Biochemist: The target is a bacterial alpha/beta hydrolase: MNAEVILKKEKLQIENIPAVFYGEDSEKLYLFVHGKLSKKEEAENFANIAVNAGYQVLSFDLPEHGERKNHPYKCTVQNGVHDLTVIHEFIKNKFASISLYACSLGAYFSLVAYPRRLNFSILVS

The starting minibinder is: MESYELRIPKSKIEIEEDKEKNTLILRLKDSGIEAVLDKKDIDDDMDFYREGNEIIQRYGDDVLRVIAE

The two are predicted to dock like this:
């Protein structure tokens, strides 16, 4: 018999970016960046796995998605990268480990932002 | 129109093609980034494909090249 564990969920705003934490406080964070036509809650299935592995998960709505669907802030690469920079500044000193899981549109924005805004090293040899 | 490049050593990136799920998965080892590119999301506004050692991703008029070298 498998017991279904209810995933802790805490909504917040990060500089007017709608976001949600999944799981209990942890030193390890997964940042989830959702795909096209989706929203921050796309992370729930991923979060069930990651939380069981000891992570906390943070997800947020991209421009024009989720709670921002009717907002005038357009889903451009510039705005998506800006939002990722805001999120990174929020998390960068709060966790011992930060990993990122990104889907399609979220993957595009994350890979554009990575060498310039997320402060992760990418070595060219 | 914007053009972006991410050059990364082959030893620092894994590229997995999952034919059953019709996805390309890029795992950047040093940063802990996992990018999942699902071909069901390809439309007039988004595309991606592999060309040799590169993954090309298009969003609108903008292009991102991830180059494993």

Structural biologist: All structures and effects here are computed, with each outcome resting on a model's assessment of the interface rather than a measurement.

Biochemist: Would I regret ordering L28N, E34R and L64D together? The binder's L28 touches target L111, E34 pairs its backbone with L100 and A102, and L64 contacts Y108, L111 and V112.

Structural biologist: Probably; predicted binding gets far worse, and the model cannot place the binder reliably. Putting polar groups against a hydrophobic helix is a plausible cause.

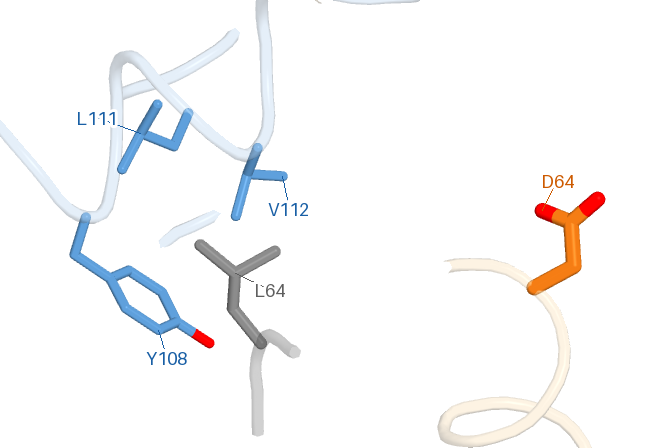
L64D overlaid on the earlier pose near Y108, L111 and V112, with the old side chain gray, the new orange and target residues blue. Here and below, any dashes link polar atoms that lie close in one sampled model; the text follows the consensus of the predictions, so the two can differ.

Biochemist: In which direction does pairing L64D with Y4L push binding? The binder's Y4 rests on target V77 and V112.

Structural biologist: Sharply downward in the prediction, again with no dependable pose. Burying aspartate's charge is probably costly, though losing the tyrosine ring may contribute.

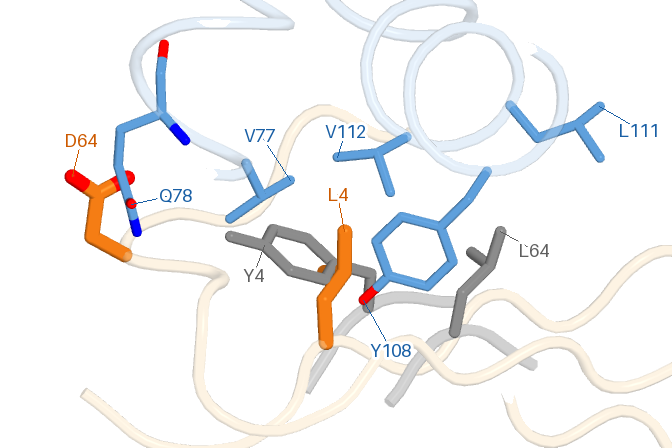
Y4L and L64D overlaid on the earlier pose near V77, Y108, L111 and V112.

Biochemist: Would you expect E5I, E34I and Q57A to destabilise the complex? E5 has no steady contact, E34 lies against target Y101, and Q57 against Y108.

Structural biologist: No, it is predicted to be stabilised, and this becomes the current lead. Unchanged contacts leave the gain unexplained, though isoleucine generally suits strands and may sit better against Y101.

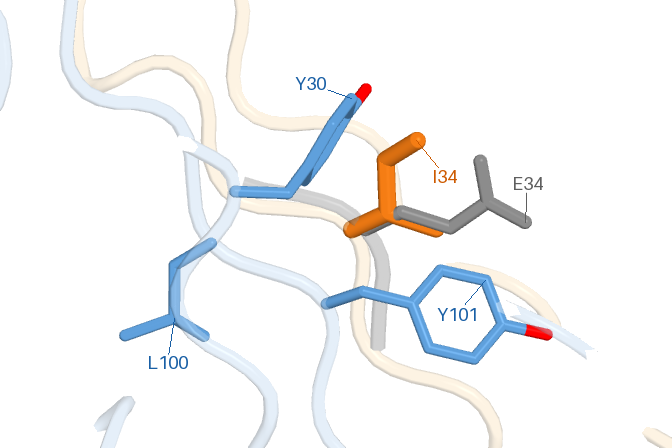
E34I beside target Y30, L100 and Y101.

Biochemist: Would I regret Y4L, D43Q and D62Q? Besides Y4's valine contacts, D43 forms a salt bridge with target K36, and D62 grazes V77 and Y108.

Structural biologist: Probably; predicted binding falls steeply. L4 keeps V112 but loses V77, which Q62 now touches, and Q43 meets K36 without a salt bridge. The lost ring and charge could both matter.

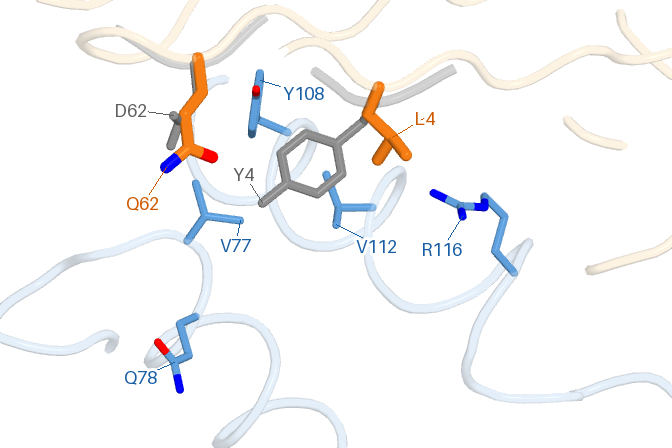
Y4L and D62Q near target V77, Y108 and V112.

Biochemist: Which way do I33L, A35V and L64F move things? I33 touches target L100 and Y114, A35 touches L111, and L64 meets Y108, L111 and V112.

Structural biologist: Far downward for modelled binding. F64 keeps those partners and V35 adds A107, but L33 loses Y114 and L28 leaves L111. Extra bulk may crowd a snug surface.

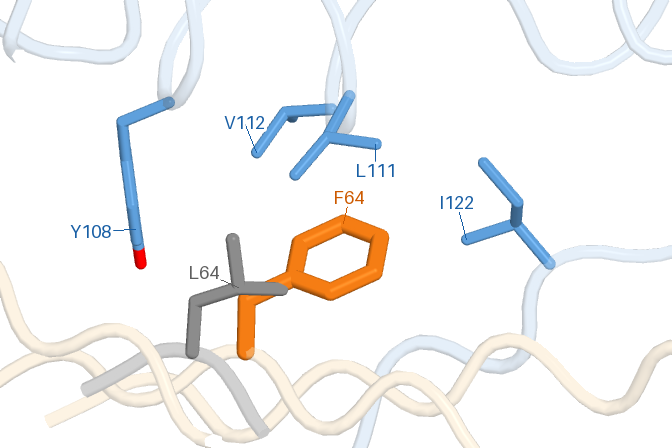
L64F beside target Y108, L111 and V112.

Biochemist: Should S3E with M46F destabilise the complex? S3 has no steady partner, and M46 lies on target S104 and L105.

Structural biologist: No, the model has it stabilised, so both mutations enter the current lead. F46 also reaches Y108, and E3 makes a backbone hydrogen bond to S125. The phenyl ring may fit this patch well, although either mutation could be responsible.

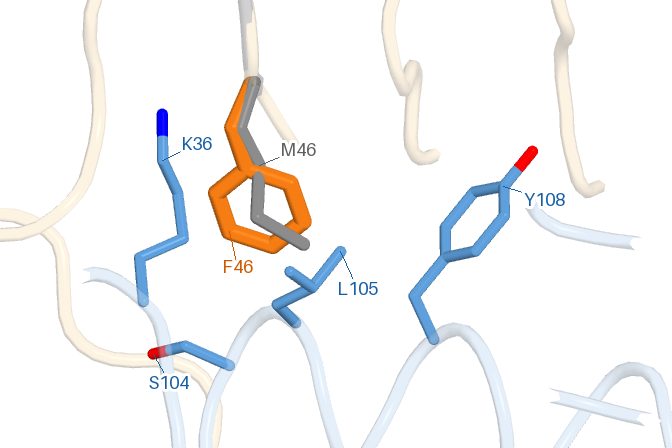
M46F near target K36, S104, L105 and Y108.

Biochemist: Are L6A, L26A and L28R an order I'd regret? All three leucines reach target L111, L26 only lightly; L6 also touches P115, and L28 touches Y114.

Structural biologist: Probably; predicted binding is much worse. Neither alanine holds a contact, and R28 only skims L111, Y114 and P115. This likely strips hydrophobic cover from the helix.

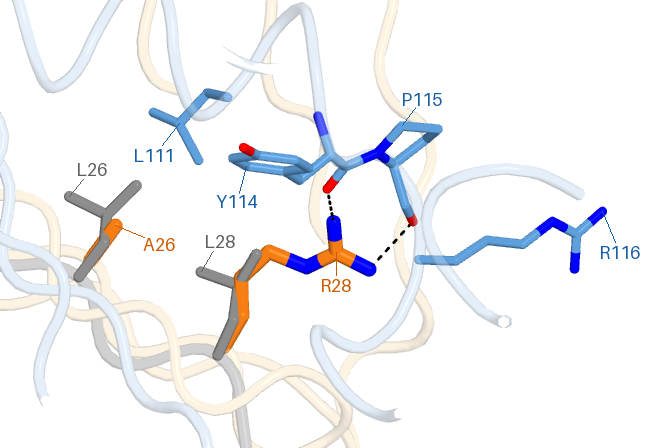
L28R and L26A near target L111, Y114 and P115.

Biochemist: Where do F46W, Y59R and L64F take binding? F46 and L64 both touch target Y108. Y59 hydrogen-bonds to C75's backbone and contacts V77, L105, Y108 and F109.

Structural biologist: Steeply down in the prediction, with no trustworthy placement. Added bulk and a charge among nonpolar residues are both suspects.

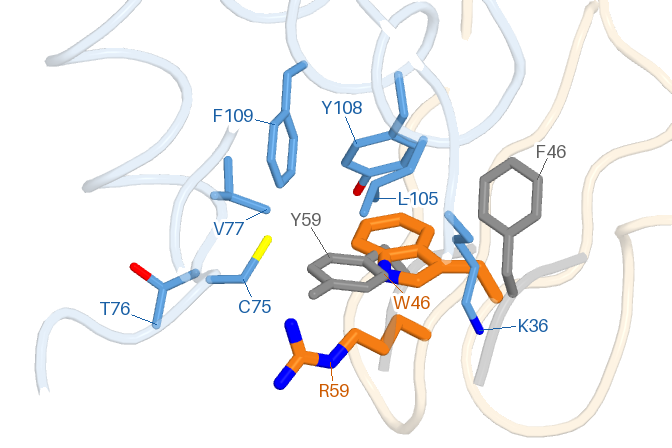
Y59R and F46W overlaid on the earlier pose near C75, L105, Y108 and F109.

Biochemist: Would you expect I5L with Y59D to destabilise the complex? In the current lead, I5 touches target L123, and Y59 has the contacts just described.

Structural biologist: Yes, it is likely destabilised. L5 loses its contact, and D59 retains only Y108. Aspartate is probably too short and polar to replace the ring.

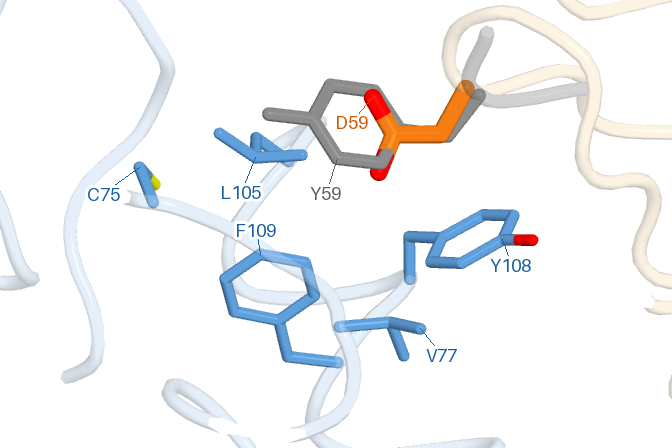
Y59D near target C75, L105, Y108 and F109.

Biochemist: Would I regret K39F and I42Q? Both positions lie in a binder loop without steady target contacts.

Structural biologist: Not really; predicted binding is about the same, and the current lead stays. Neither new side chain engages the target, which probably explains the tolerance.

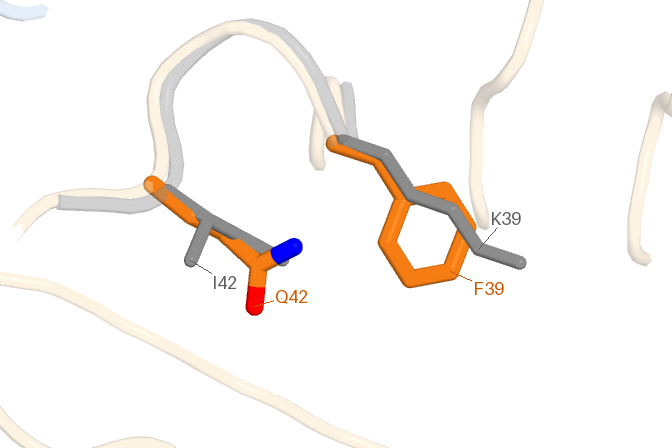
K39F and I42Q, with no target residue close enough to draw.

Biochemist: In which direction do K29P and L37F push binding? K29 is a loop residue with no steady partner, while L37 touches target S104.

Structural biologist: Upward, by prediction, making this the current lead. F37 lies against A107 and L111, and the binder's S31 gains a hydrogen bond to Y114, though L28 leaves L111. The ring may cover the helix better, while proline, without touching the target, may stiffen its loop.

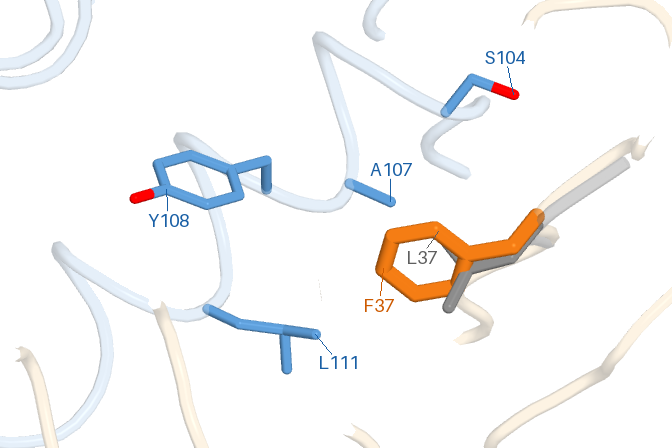
L37F near target S104, A107 and L111.

Biochemist: Do you expect Y4R with F46V to destabilise the complex? Y4 covers target V77 and V112; F46 spans K36, S104, L105 and Y108.

Structural biologist: Yes, severely in the model. R4 keeps only V112, and V46 merely brushes K36 and L105. A new salt bridge from D45 to K36 apparently cannot make up for the missing rings.

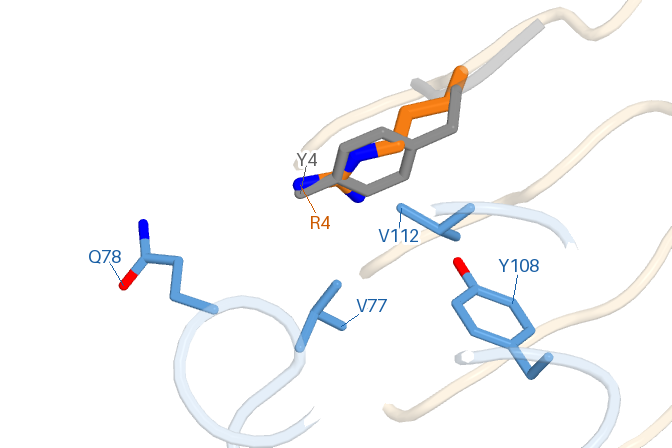
Y4R near target V77 and V112.

Biochemist: Would I regret A35I, F46M and Y59F? A35 touches target L111, F46 spans that same patch, and Y59 hydrogen-bonds to C75's backbone.

Structural biologist: Probably; predicted binding gets worse. F59 keeps the ring contacts but lacks the hydrogen-bonding hydroxyl, M46 loses K36, and I35 adds A107. Several binder contacts with Y114 also disappear, so no single cause stands out.

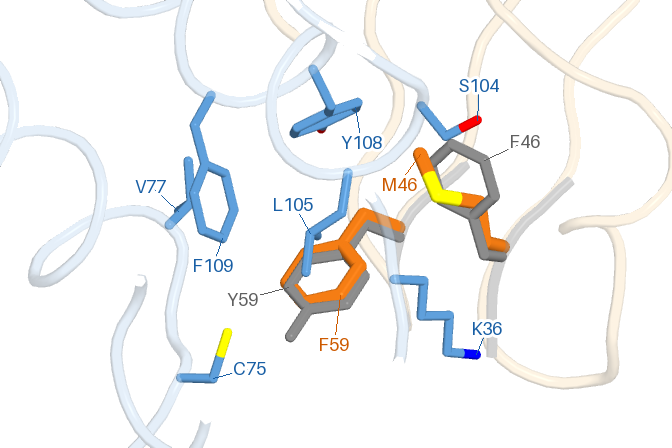
Y59F and F46M near target K36, C75, L105 and Y108.

Biochemist: Which way do D30Q and S31A shift binding? D30 has no steady contact, and S31 hydrogen-bonds to target Y114.

Structural biologist: Hardly anywhere in the prediction, so the current lead stands. Y114 contacts give way to others, including A31 and I33 with L118, and I8 and L28 with F120. These may compensate, suggesting the hydrogen bond is dispensable.

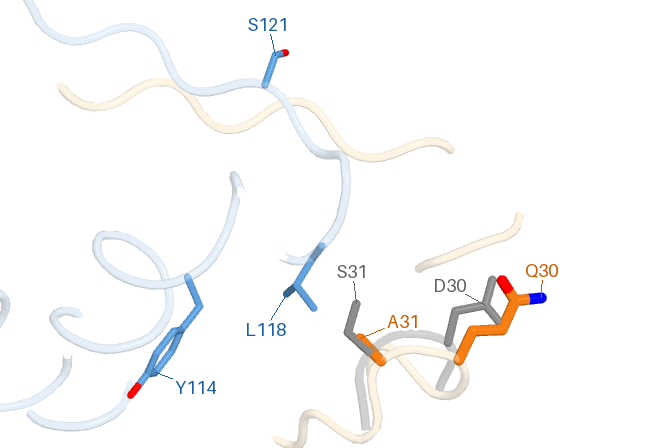
S31A and D30Q near target Y114 and L118.

Biochemist: Would D30S with F46T destabilise the complex? D30 lacks a partner, while F46 covers target K36, S104, L105 and Y108.

Structural biologist: Yes, it is likely destabilised. S30 stays unengaged, and T46 trades the ring's contacts for a hydrogen bond to K36, probably a poor exchange.

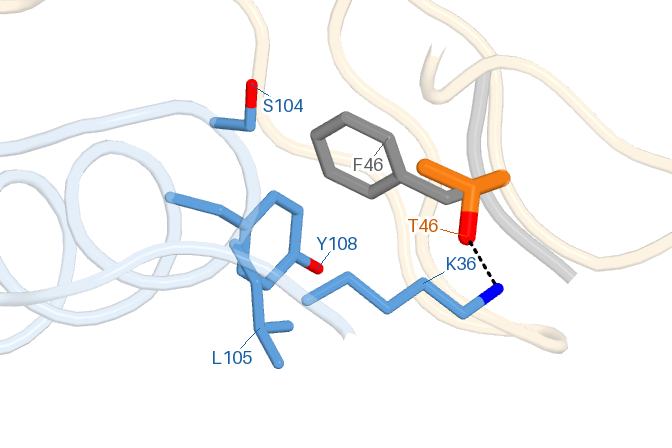
F46T near target K36, S104, L105 and Y108.

Biochemist: Would I regret ordering A35R with Y59M? A35 sits on target L111; Y59 bonds to C75 and touches T76, L105, Y108 and F109.

Structural biologist: Probably; modelled binding drops greatly. R35 hydrogen-bonds to S110 and M59 keeps the packing partners, but the C75 bond and several Y114 contacts vanish. Arginine may be too large and charged for this spot.

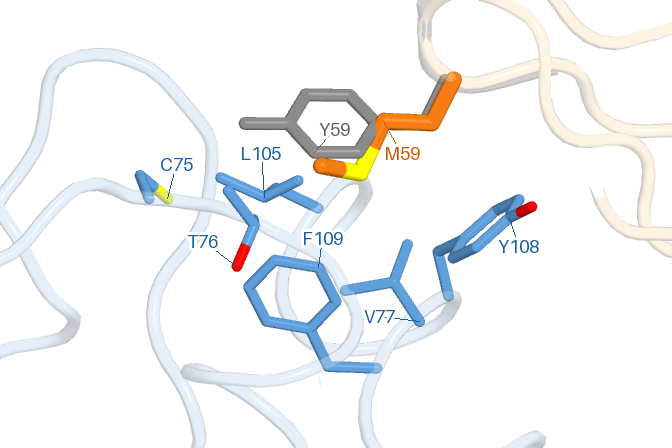
Y59M near target C75, L105, Y108 and F109.

Biochemist: In which direction do F37N and D45E push binding? F37 covers target A107 and L111, and D45 grazes K36.

Structural biologist: Far downward, as predicted by the model. N37 hydrogen-bonds to S104 and E45 forms a salt bridge with K36, but both F37 and A35 give up their contact with L111. Polar gains apparently cannot replace that hydrophobic cover.

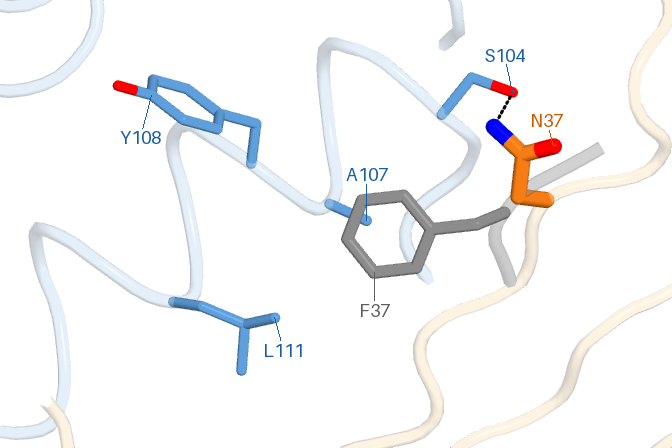
F37N near target S104, A107 and L111.

Biochemist: Would you expect R58I with L64Q to destabilise the complex? R58 just brushes target Y108, while L64 contacts Y108, L111 and V112.

Structural biologist: Yes, the predicted loss is large, and the binder shifts position. I58 has no steady contact, and Q64 touches only V77. A polar amide probably suits the leucine's hydrophobic site poorly.

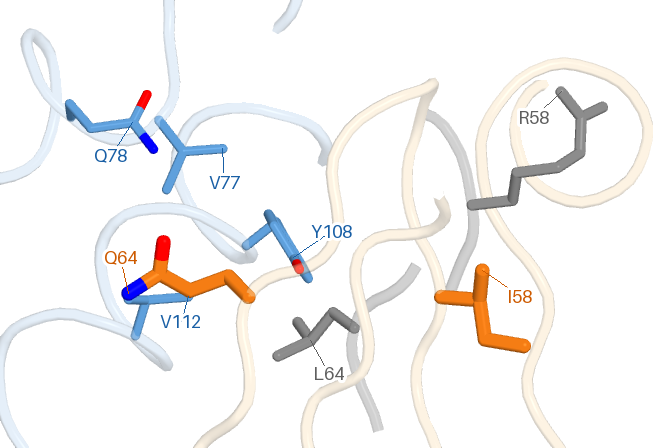
L64Q and R58I near target V77, Y108 and V112, with the old binder overlaid on the new pose.

Biochemist: Which design comes out best overall?

Structural biologist: The current lead, carrying S3E, E5I, K29P, E34I, L37F, M46F and Q57A. It has a confidently modelled interface and is predicted to bind far better than the start: MEEYILRIPKSKIEIEEDKEKNTLILRLPDSGIIAVFDKKDIDDDFDFYREGNEIIARYGDDVLRVIAE

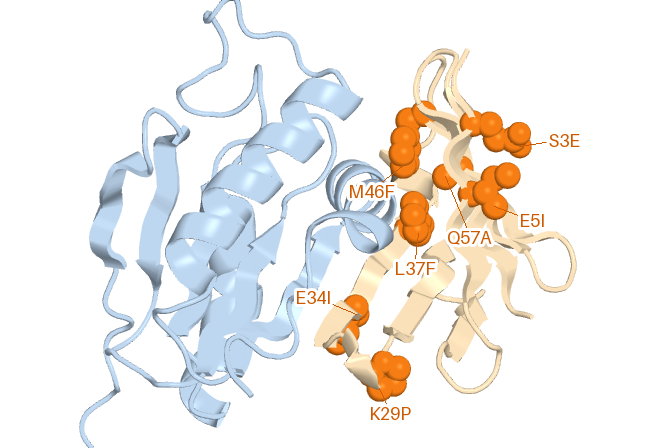
The final complex, with the target pale blue, the binder pale orange and side chains differing from the start as orange spheres.

Biochemist: What does this target want from a binder?

Structural biologist: The predictions favor a binder strand, residues 32 to 38, hydrogen-bonded through its backbone to target L100, A102 and S104, beside a hydrophobic face covering the helix from L105 to P115. On the binder, they favor aromatic rings at Y4, F37 and F46, tyrosine at 59 to reach C75's backbone, leucines at 6, 28 and 64, isoleucines at 33 and 34, and a small alanine at 35. D43 supplies a charge partner for target K36, while loop positions 30, 31, 39 and 42 appear tolerant.

They disfavor charged or polar replacements on the hydrophobic face, shrinking its rings, and extra bulk at 35 or 64, even when new hydrogen bonds appear. Because every variant combines mutations, these preferences for individual positions remain inferences.